# Minibinder design against a Cytophagales histidine kinase

Target, a histidine kinase from Cytophagales (possibly a single domain of it): MIHTSIGRFKGTIADLTQISKIGKENAQSGGMVNISDTIEEVLLDMRREMEETGVQLAVDMKECPQISFSKKNLKSVIYNLLSNAIKYRALNGPAHIQVSCHQTPEYVVLSIKDNGLGIDLTKKNKIFAMFTRLHTHVEGIGIGLYMVKKILENAGGRIEVDSKVGEGSTFSVYFKK

Starting minibinder, 68 residues: MKKIRFLYLTLNKNKDFYSFFALYRKGGKLYATAKRLSRKEAKKELKKIKKIADKKSAKKIKKALKKL

Co-folded model of the target and the binder:
């Protein structure tokens, strides 16, 4: 009974301060990073969330090159997208997450697809907003997706979403080559 | 002989359940699965994956089965 994780909290209590720093810094590029290796690290860190939800995950990175990007920022991007996919996972059947990668001439594109609740895309601007401006704050994908958007934009990339309510979402992040 | 090499495989006892986590490659893809299992379910799961595990992983699984 020794490796009980009750006293071990990851991604827990003080996220607001972290968000402010990330949004203002242009991270100095540390060199080439391997996206697949970074996904492995994040999955180990998220074991508890996966245990609690039972989500199944598959990663297909067959033709995904290394990218010039901050390892710390890449971990943050991947963590926030996977955390979001787990949070809004399918509840009436098996929950699946598929991670894949492809290239265009200008970008390396990492896609995270879930079979979860989906997003009403008429509210797309709200899902990337930092903190609510609404009279009623809707708990959701809020701060995490805002952080991803800022990290990618600061590095010359972007994030896109394709989704349908009741069917799931695909978030695609574009890393500039 | 399609034996699976588990990159990370743990089974930890908690107060009311066993925490199971597996990270492995199959067919060039990486898979991750995590479960909360009763003792009986944990024994069943370990026996199932032992059949498909490579030699090193099977040794780790056999050791875990003895503790159940």
């Amino acid at each position: 009974m020794i490796h009980t994780s009750i006293g071990r909290f990851k991604g827990t209590i003080a996220d607001l301060t972290q968000i402010s720093k990330i949004g203002k810094e242009n991270a100095q590029s540390g060199g080439m990073v391997n996206i697949s290796d970074t996904i492995e690290e994040v999955l180990l860190d998220m074991r508890r969330e996966m245990e609690e939800t039972g989500v199944q995950l598959a990663v297909d990175m067959k033709e995904c090159p290394q990218i010039s990007f901050s390892k710390k920022n890449l971990k943050s991007v991947i963590y926030n997208l996977l955390s979001n996919a787990i949070k809004y996972r399918a509840l009436n059947g098996p929950a699946h997450i598929q991670v894949s990668c492809h290239q265009t001439p200008e970008y390396v594109v990492l896609s995270i697809k879930d079979n979860g609740l989906g997003i009403d895309l008429t509210k797309k601007n709200k899902i990337f907003a930092m903190f609510t401006r609404l009279h009623t704050h809707v708990e959701g994908i809020g701060i995490g997706l805002y952080m991803v958007k800022k990290i990618l934009e600061n590095a010359g990339g972007r994030i896109e979403v394709d989704s349908k309510v009741g069917e799931g979402s695909t978030f695609s992040v574009y890393f500039k080559k | 002989m399609k034996k699976i090499r588990f990159l990370y495989l743990t089974l930890n006892k908690n107060k009311d359940f066993y925490s199971f986590f597996a990270l492995y490659r199959k067919g060039g893809k990486l898979y991750a699965t995590a479960k909360r299992l009763s003792r009986k379910e944990a024994k069943k799961e370990l026996k199932k994956i032992k059949k498909i595990a490579d030699k090193k992983s099977a040794k780790k699984i056999k050791k875990a089965l003895k503790k159940l």

All structures and effects here are computed rather than measured, with designs compared on their predicted interfaces.

## 1. K29F

Predicted binding after K29F is better than that of the parent, meaning the best design so far, here the starting sequence. In the binder's third strand, K29 lies against target D60, while F29 covers both D60 and V59. The binder repositions: its R25 and L30 reach target M61, and its G28 forms a backbone hydrogen bond with that residue. The ring probably suits these nonpolar neighbours better than lysine does. This design becomes the parent.

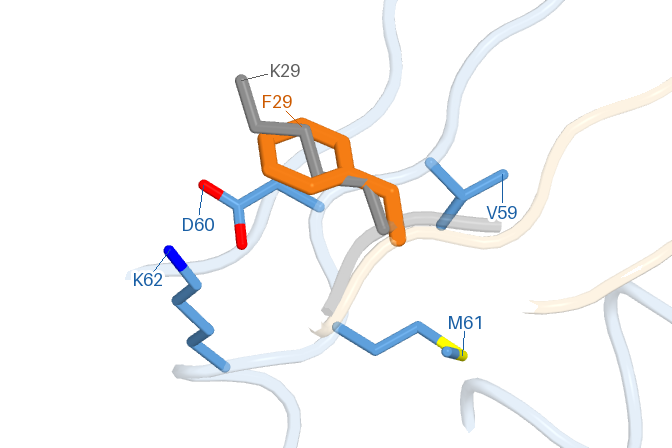
K29F near target V59, D60, M61 and K62, with the old side chain gray, the new one orange and target residues blue. In every panel, a dashed line is a polar contact in that particular model; the text goes by what most predictions agree on, which may be fewer bonds.

## 2. A32M/A34M

According to the prediction, A32M/A34M makes the binder much worse at holding the target. In the parent, both third-strand alanines touch target M50, with A32 also bonding to the backbone of target L57 and A34 meeting target E51. The variant yields no reliable complex. Two long side chains may crowd this patch, but neither is tested alone. The parent stays.

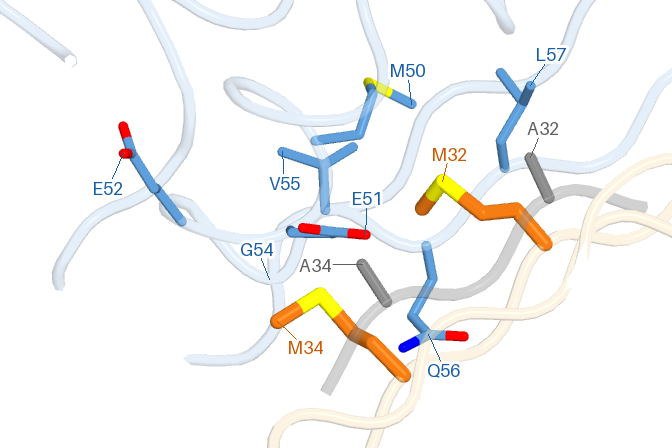
A32M/A34M beside target M50, E51, V55 and L57.

## 3. Y31D/A34I

For binding to the target, Y31D/A34I is predicted to be very harmful. The parent's third strand rests Y31 on target A58 and A34 on target M50 and E51, whereas the variant cannot be placed with confidence. Aspartate removes an aromatic surface and is a poor strand former, while isoleucine adds bulk. Either could be responsible, and both are dropped.

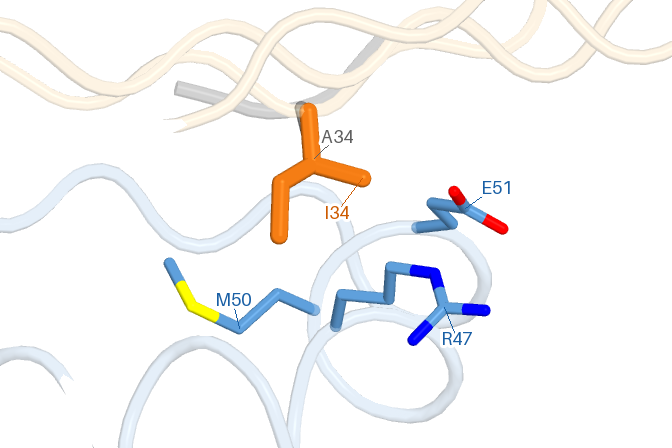
A34I overlaid on the parent's pose, near target R47, M50 and E51.

## 4. F20H/Y31W

The prediction places F20H/Y31W below the parent. Binder position 20, in the second strand, only grazes target E51 with either ring, and W31 meets target A58 as tyrosine does. The binder moves, however, so that its R25 loses target M61 and its A32 loses target M50. The larger ring at 31 finds no new partner, though the loss cannot be assigned to one substitution. The parent is kept.

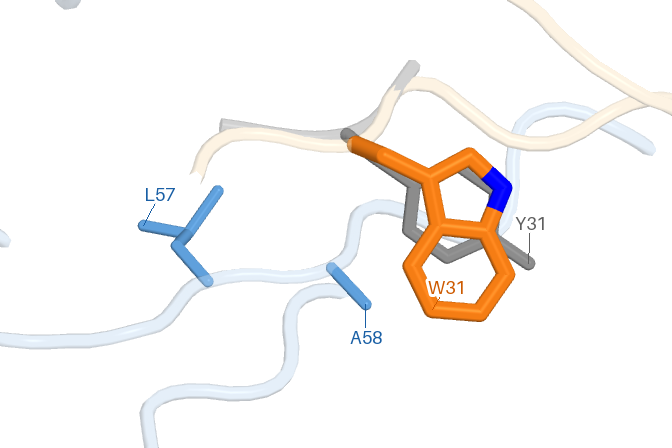
Y31W near target L57 and A58, with the parent overlaid on the new pose.

## 5. F21Y/A34I

Modelled binding after F21Y/A34I is far weaker than that of the parent. In the binder's second strand, F21 lies against target R47. Y21 adds target L43 and E51, including a hydrogen bond to the L43 backbone. Binder I34 keeps target M50 but now bonds to the backbone of target L57, the parent's partner for A32.

This suggests that the paired strands have slipped out of register. Consistent with that, binder R25 and G28 lose target M61, and binder F29 trades target V59 for K62. The new local contacts apparently do not make up for this, and the design is set aside.

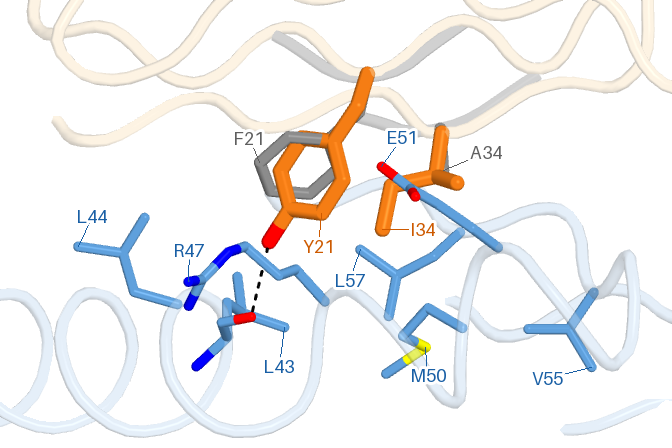
F21Y/A34I near target L43, R47, M50, E51 and L57, with the parent overlaid on the new pose.

## 6. Y8A/L23I

According to the prediction, Y8A/L23I makes the binder no better or worse at holding the target. Y8, in the binder's first strand, covers target L44 and R47, while alanine only brushes L44. In the second strand, I23 keeps leucine's contacts with target L43 and L44. The tyrosine therefore seems dispensable, at least in this combination. The parent is unchanged.

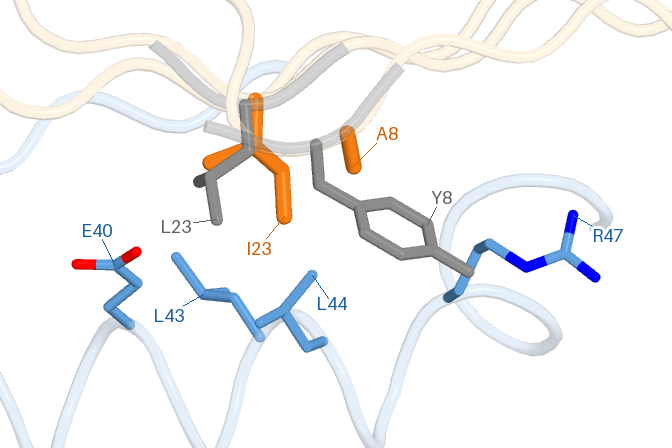
Y8A/L23I near target E40, L43, L44 and R47.

## 7. S19L

S19L is expected to harm binding to the target. Both serine and leucine at this second-strand position touch target E51, but leucine offers the carboxylate no polar partner. The binder shifts, with its R5 gaining a salt bridge to target E40 and its F6 replacing Y8 against target L44. A small polar residue probably fits better beside E51, and serine is retained.

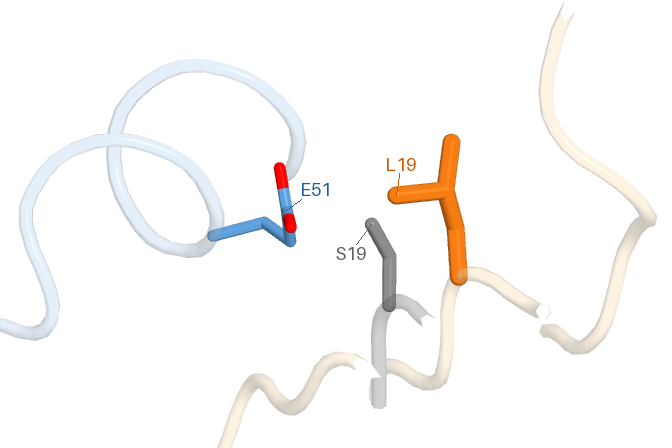
S19L beside target E51.

## 8. Y31T

Y31T is computed to fall far below the parent. Binder Y31 covers target A58, whereas the short threonine only skims target L57. Binder R25 and G28 also lose target M61, and binder F29 moves from target V59 to K62, as in design 5. This single substitution suggests that the tyrosine helps keep the third strand aligned on the target. Y31 stays.

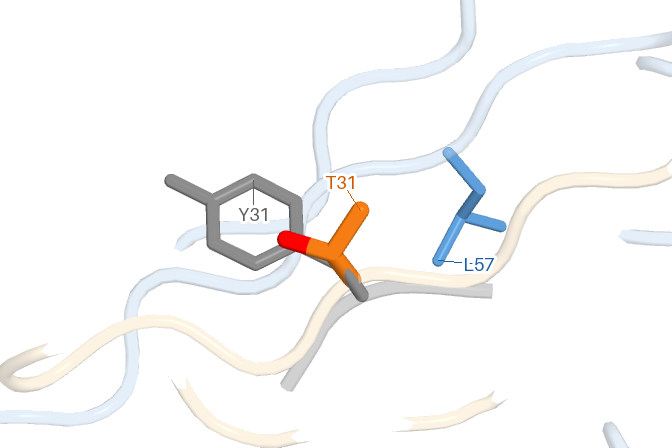
Y31T near target L57, with the parent overlaid on the new pose.

## 9. Y8K/R36P

Predicted binding after Y8K/R36P is better than that of the parent. Binder K8 keeps tyrosine's contacts with target L44 and R47, although it brings a positive charge close to that arginine. Binder position 36, in the third strand, has only marginal contact with target E51 before and after.

The gains appear elsewhere. Binder A34 forms a backbone hydrogen bond with target V55, extending the strand pairing, while binder T10 bonds to target E51 and binder L30 reaches target L43. Binder A32 loses target M50. The longer pairing may explain the result, but neither substitution can be credited alone. Both are carried forward.

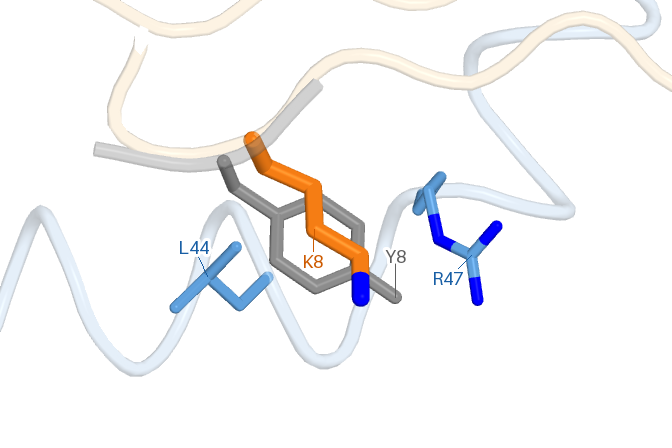
Y8K beside target L44 and R47.

## 10. G28V/A32I

According to the prediction, G28V/A32I leaves the binder much less able to hold the target, and no dependable complex emerges. Both binder positions make backbone hydrogen bonds in the parent, G28 to target M61 and A32 to target L57. Valine may resist the loop shape that glycine allows, or the branched isoleucine may fit poorly beside L57. The two effects cannot be separated, and the parent stays.

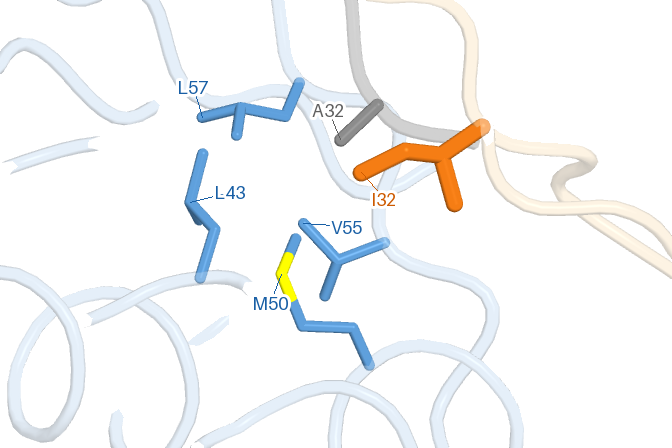
A32I among target L43, M50, V55 and L57.

## 11. A32L/K35G

For binding to the target, A32L/K35G is predicted to be highly beneficial. Binder L32 keeps alanine's side-chain and backbone contacts with target L57 and also reaches target M50, plausibly filling nonpolar space between the target's helix and strand. Binder position 35 stays at the fringe, near target E51 and G54.

The binder's first strand changes its contacts too: R5 forms a salt bridge with target E40 and F6 meets target L44, as L7 and K8 give up those partners and T10 loses target E51. Leucine is an appealing explanation, but glycine may contribute. The earlier losses with methionine and isoleucine at 32 also involve second substitutions, so they do not establish a shape preference. This design becomes the parent.

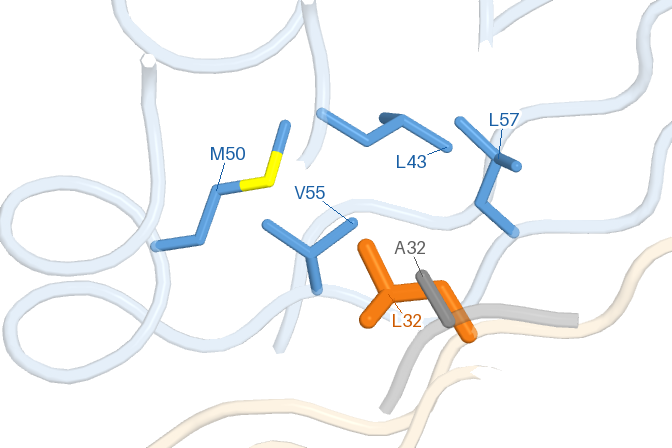
A32L among target L43, M50, V55 and L57.

## 12. S19L

On the new parent, the prediction puts S19L far lower. Binder S19 now donates a hydrogen bond to target E51, which leucine's side chain cannot do, and the variant has no trustworthy bound arrangement. Losing that bond may explain why the penalty is larger than in design 7. Serine is kept.

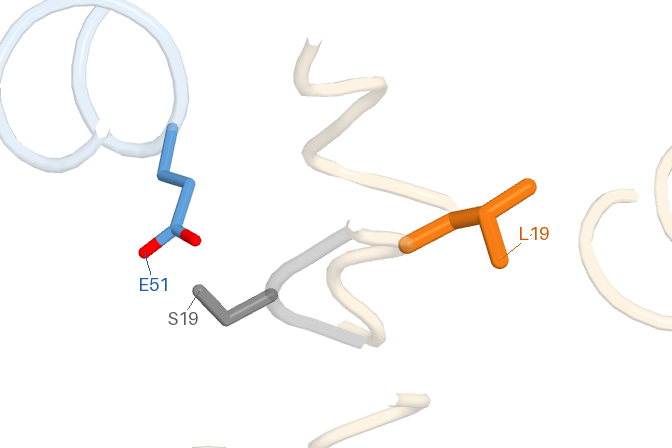
S19L overlaid on the parent's pose, beside target E51.

## 13. K66R

Modelled binding after K66R is on par with that of the parent. The position lies in the binder's second helix, where neither side chain makes lasting contact with the target. The binder moves somewhat, but swapping one positive residue for another away from the interface appears to matter little. The parent stands.

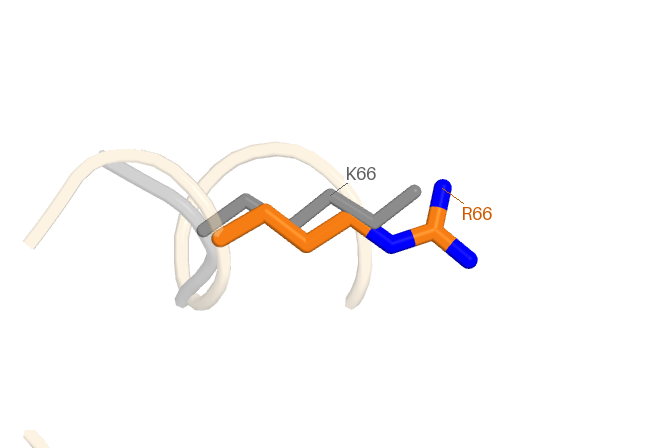
K66R, with the parent overlaid on the new pose and no target residue close enough to draw.

## 14. F20H

According to the prediction, F20H makes the binder worse at holding the target. Either ring at binder position 20 only grazes target E51, so direct contact does not explain the loss. Binder R5 and F6 give up target E40 and L44, which return to binder L7 and K8. Phenylalanine may support the binder's own sheet, which would also fit design 4. F20 is retained.

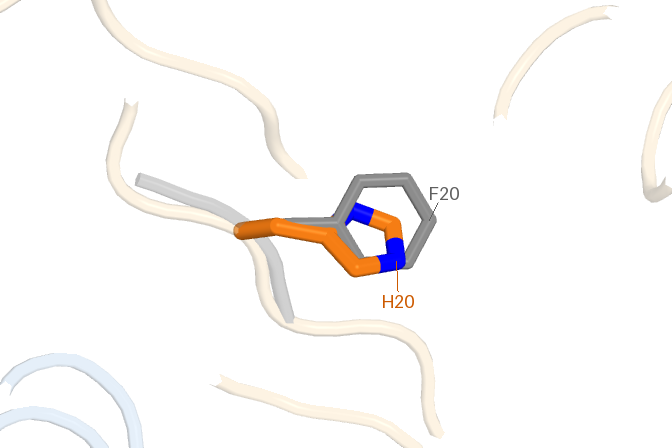
F20H, with no target residue close enough to draw.

## 15. L7I/S19L

L7I/S19L is expected to be very damaging to binding. Binder L7, in the first strand, has no persistent target contact in the parent, while binder S19 hydrogen bonds to target E51. The variant has no credible placement on the target. S19L alone does as much in design 12, so little can be learned about L7I. Neither is kept.

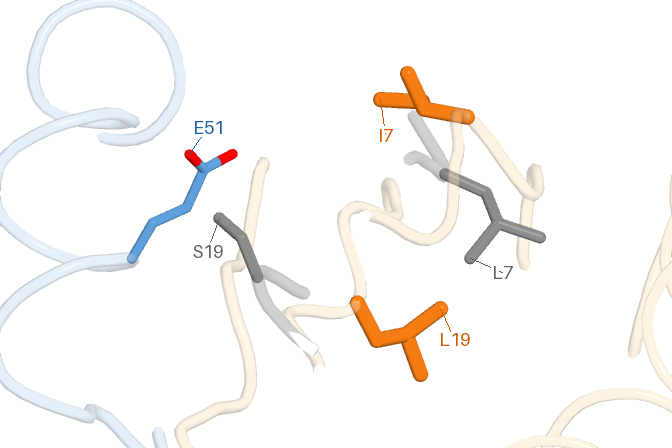
L7I/S19L overlaid on the parent's pose, with target E51.

## 16. F6I/F21A

F6I/F21A is computed to rank far below the parent. Binder F6 lies against target L44 and R47, and binder F21 spans those residues along with target M50 and E51. With both rings gone, no convincing complex is found. The pair probably strips away too much of the surface covering the target helix, although each one's share is unknown. The parent stays.

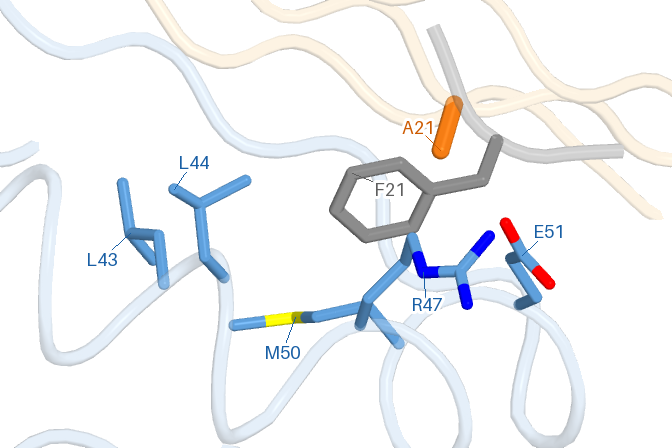
F21A facing target L43, L44, R47, M50 and E51.

## 17. R5G/F21M

Predicted binding after R5G/F21M is much poorer than that of the parent. Glycine removes binder R5's salt bridge to target E40. Binder M21 keeps target R47 and E51 but misses L44 and M50, the nonpolar residues that phenylalanine reaches. Binder F6 also leaves target L44 and R47, and binder S19 loses its bond to target E51. The lost charge and the lost ring could both contribute, and the parent is kept.

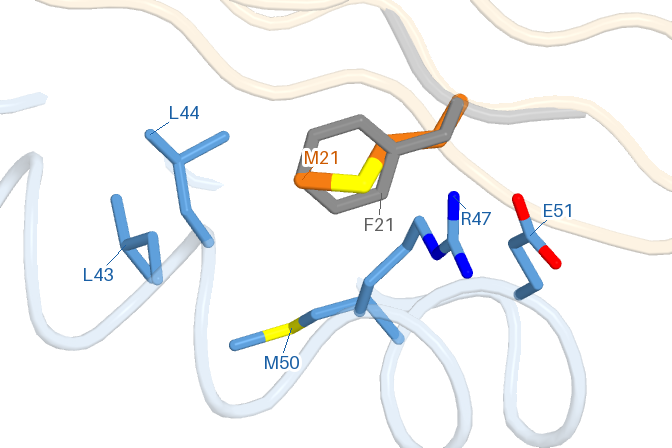
F21M facing target L43, L44, R47, M50 and E51.

## Final design

The best design overall is design 11, which carries Y8K/K29F/A32L/K35G/R36P. It has a confidently modelled interface and is predicted to bind far better than the starting binder.

Final sequence: MKKIRFLKLTLNKNKDFYSFFALYRKGGFLYLTAGPLSRKEAKKELKKIKKIADKKSAKKIKKALKKL

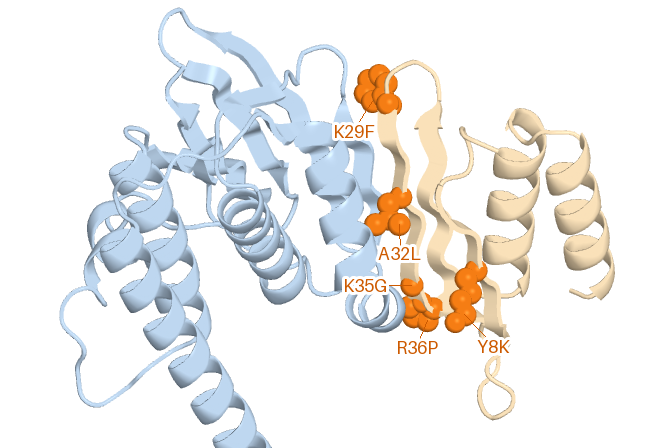
The final complex, with the target pale blue, the binder pale orange and side chains that differ from the start as orange spheres.

## What this target wants from a binder

The predictions favor a binder strand paired along the target's strand, with backbone hydrogen bonds from binder G28, L30, L32 and A34 to target M61, V59, L57 and V55, respectively. Its side chains are best kept nonpolar or aromatic: phenylalanine at 29 over target V59 and D60, leucine at 30 against V59 and M61, tyrosine at 31 over A58, and leucine at 32 between M50 and L57. Glycine at 28 and alanine at 34 are the safer choices, since every design that enlarges them fares much worse, though always alongside another substitution.

Against the target helix, the predictions favor phenylalanines at binder 6 and 21 and leucine at 23, together covering target L44, R47 and M50. The flanking acids call for polar partners, with binder R5 and R25 pairing with target E40, R25 also with D37, and binder S19 with E51. Binder position 8 tolerates varied side chains in the combinations tried, and 66 accepts either lysine or arginine.

The clearest substitutions to avoid are S19L, F20H and Y31T, each of which weakens predicted binding on its own. Designs that replace F21 also do poorly, as do those in which the binder's strand appears to slip away from target M61.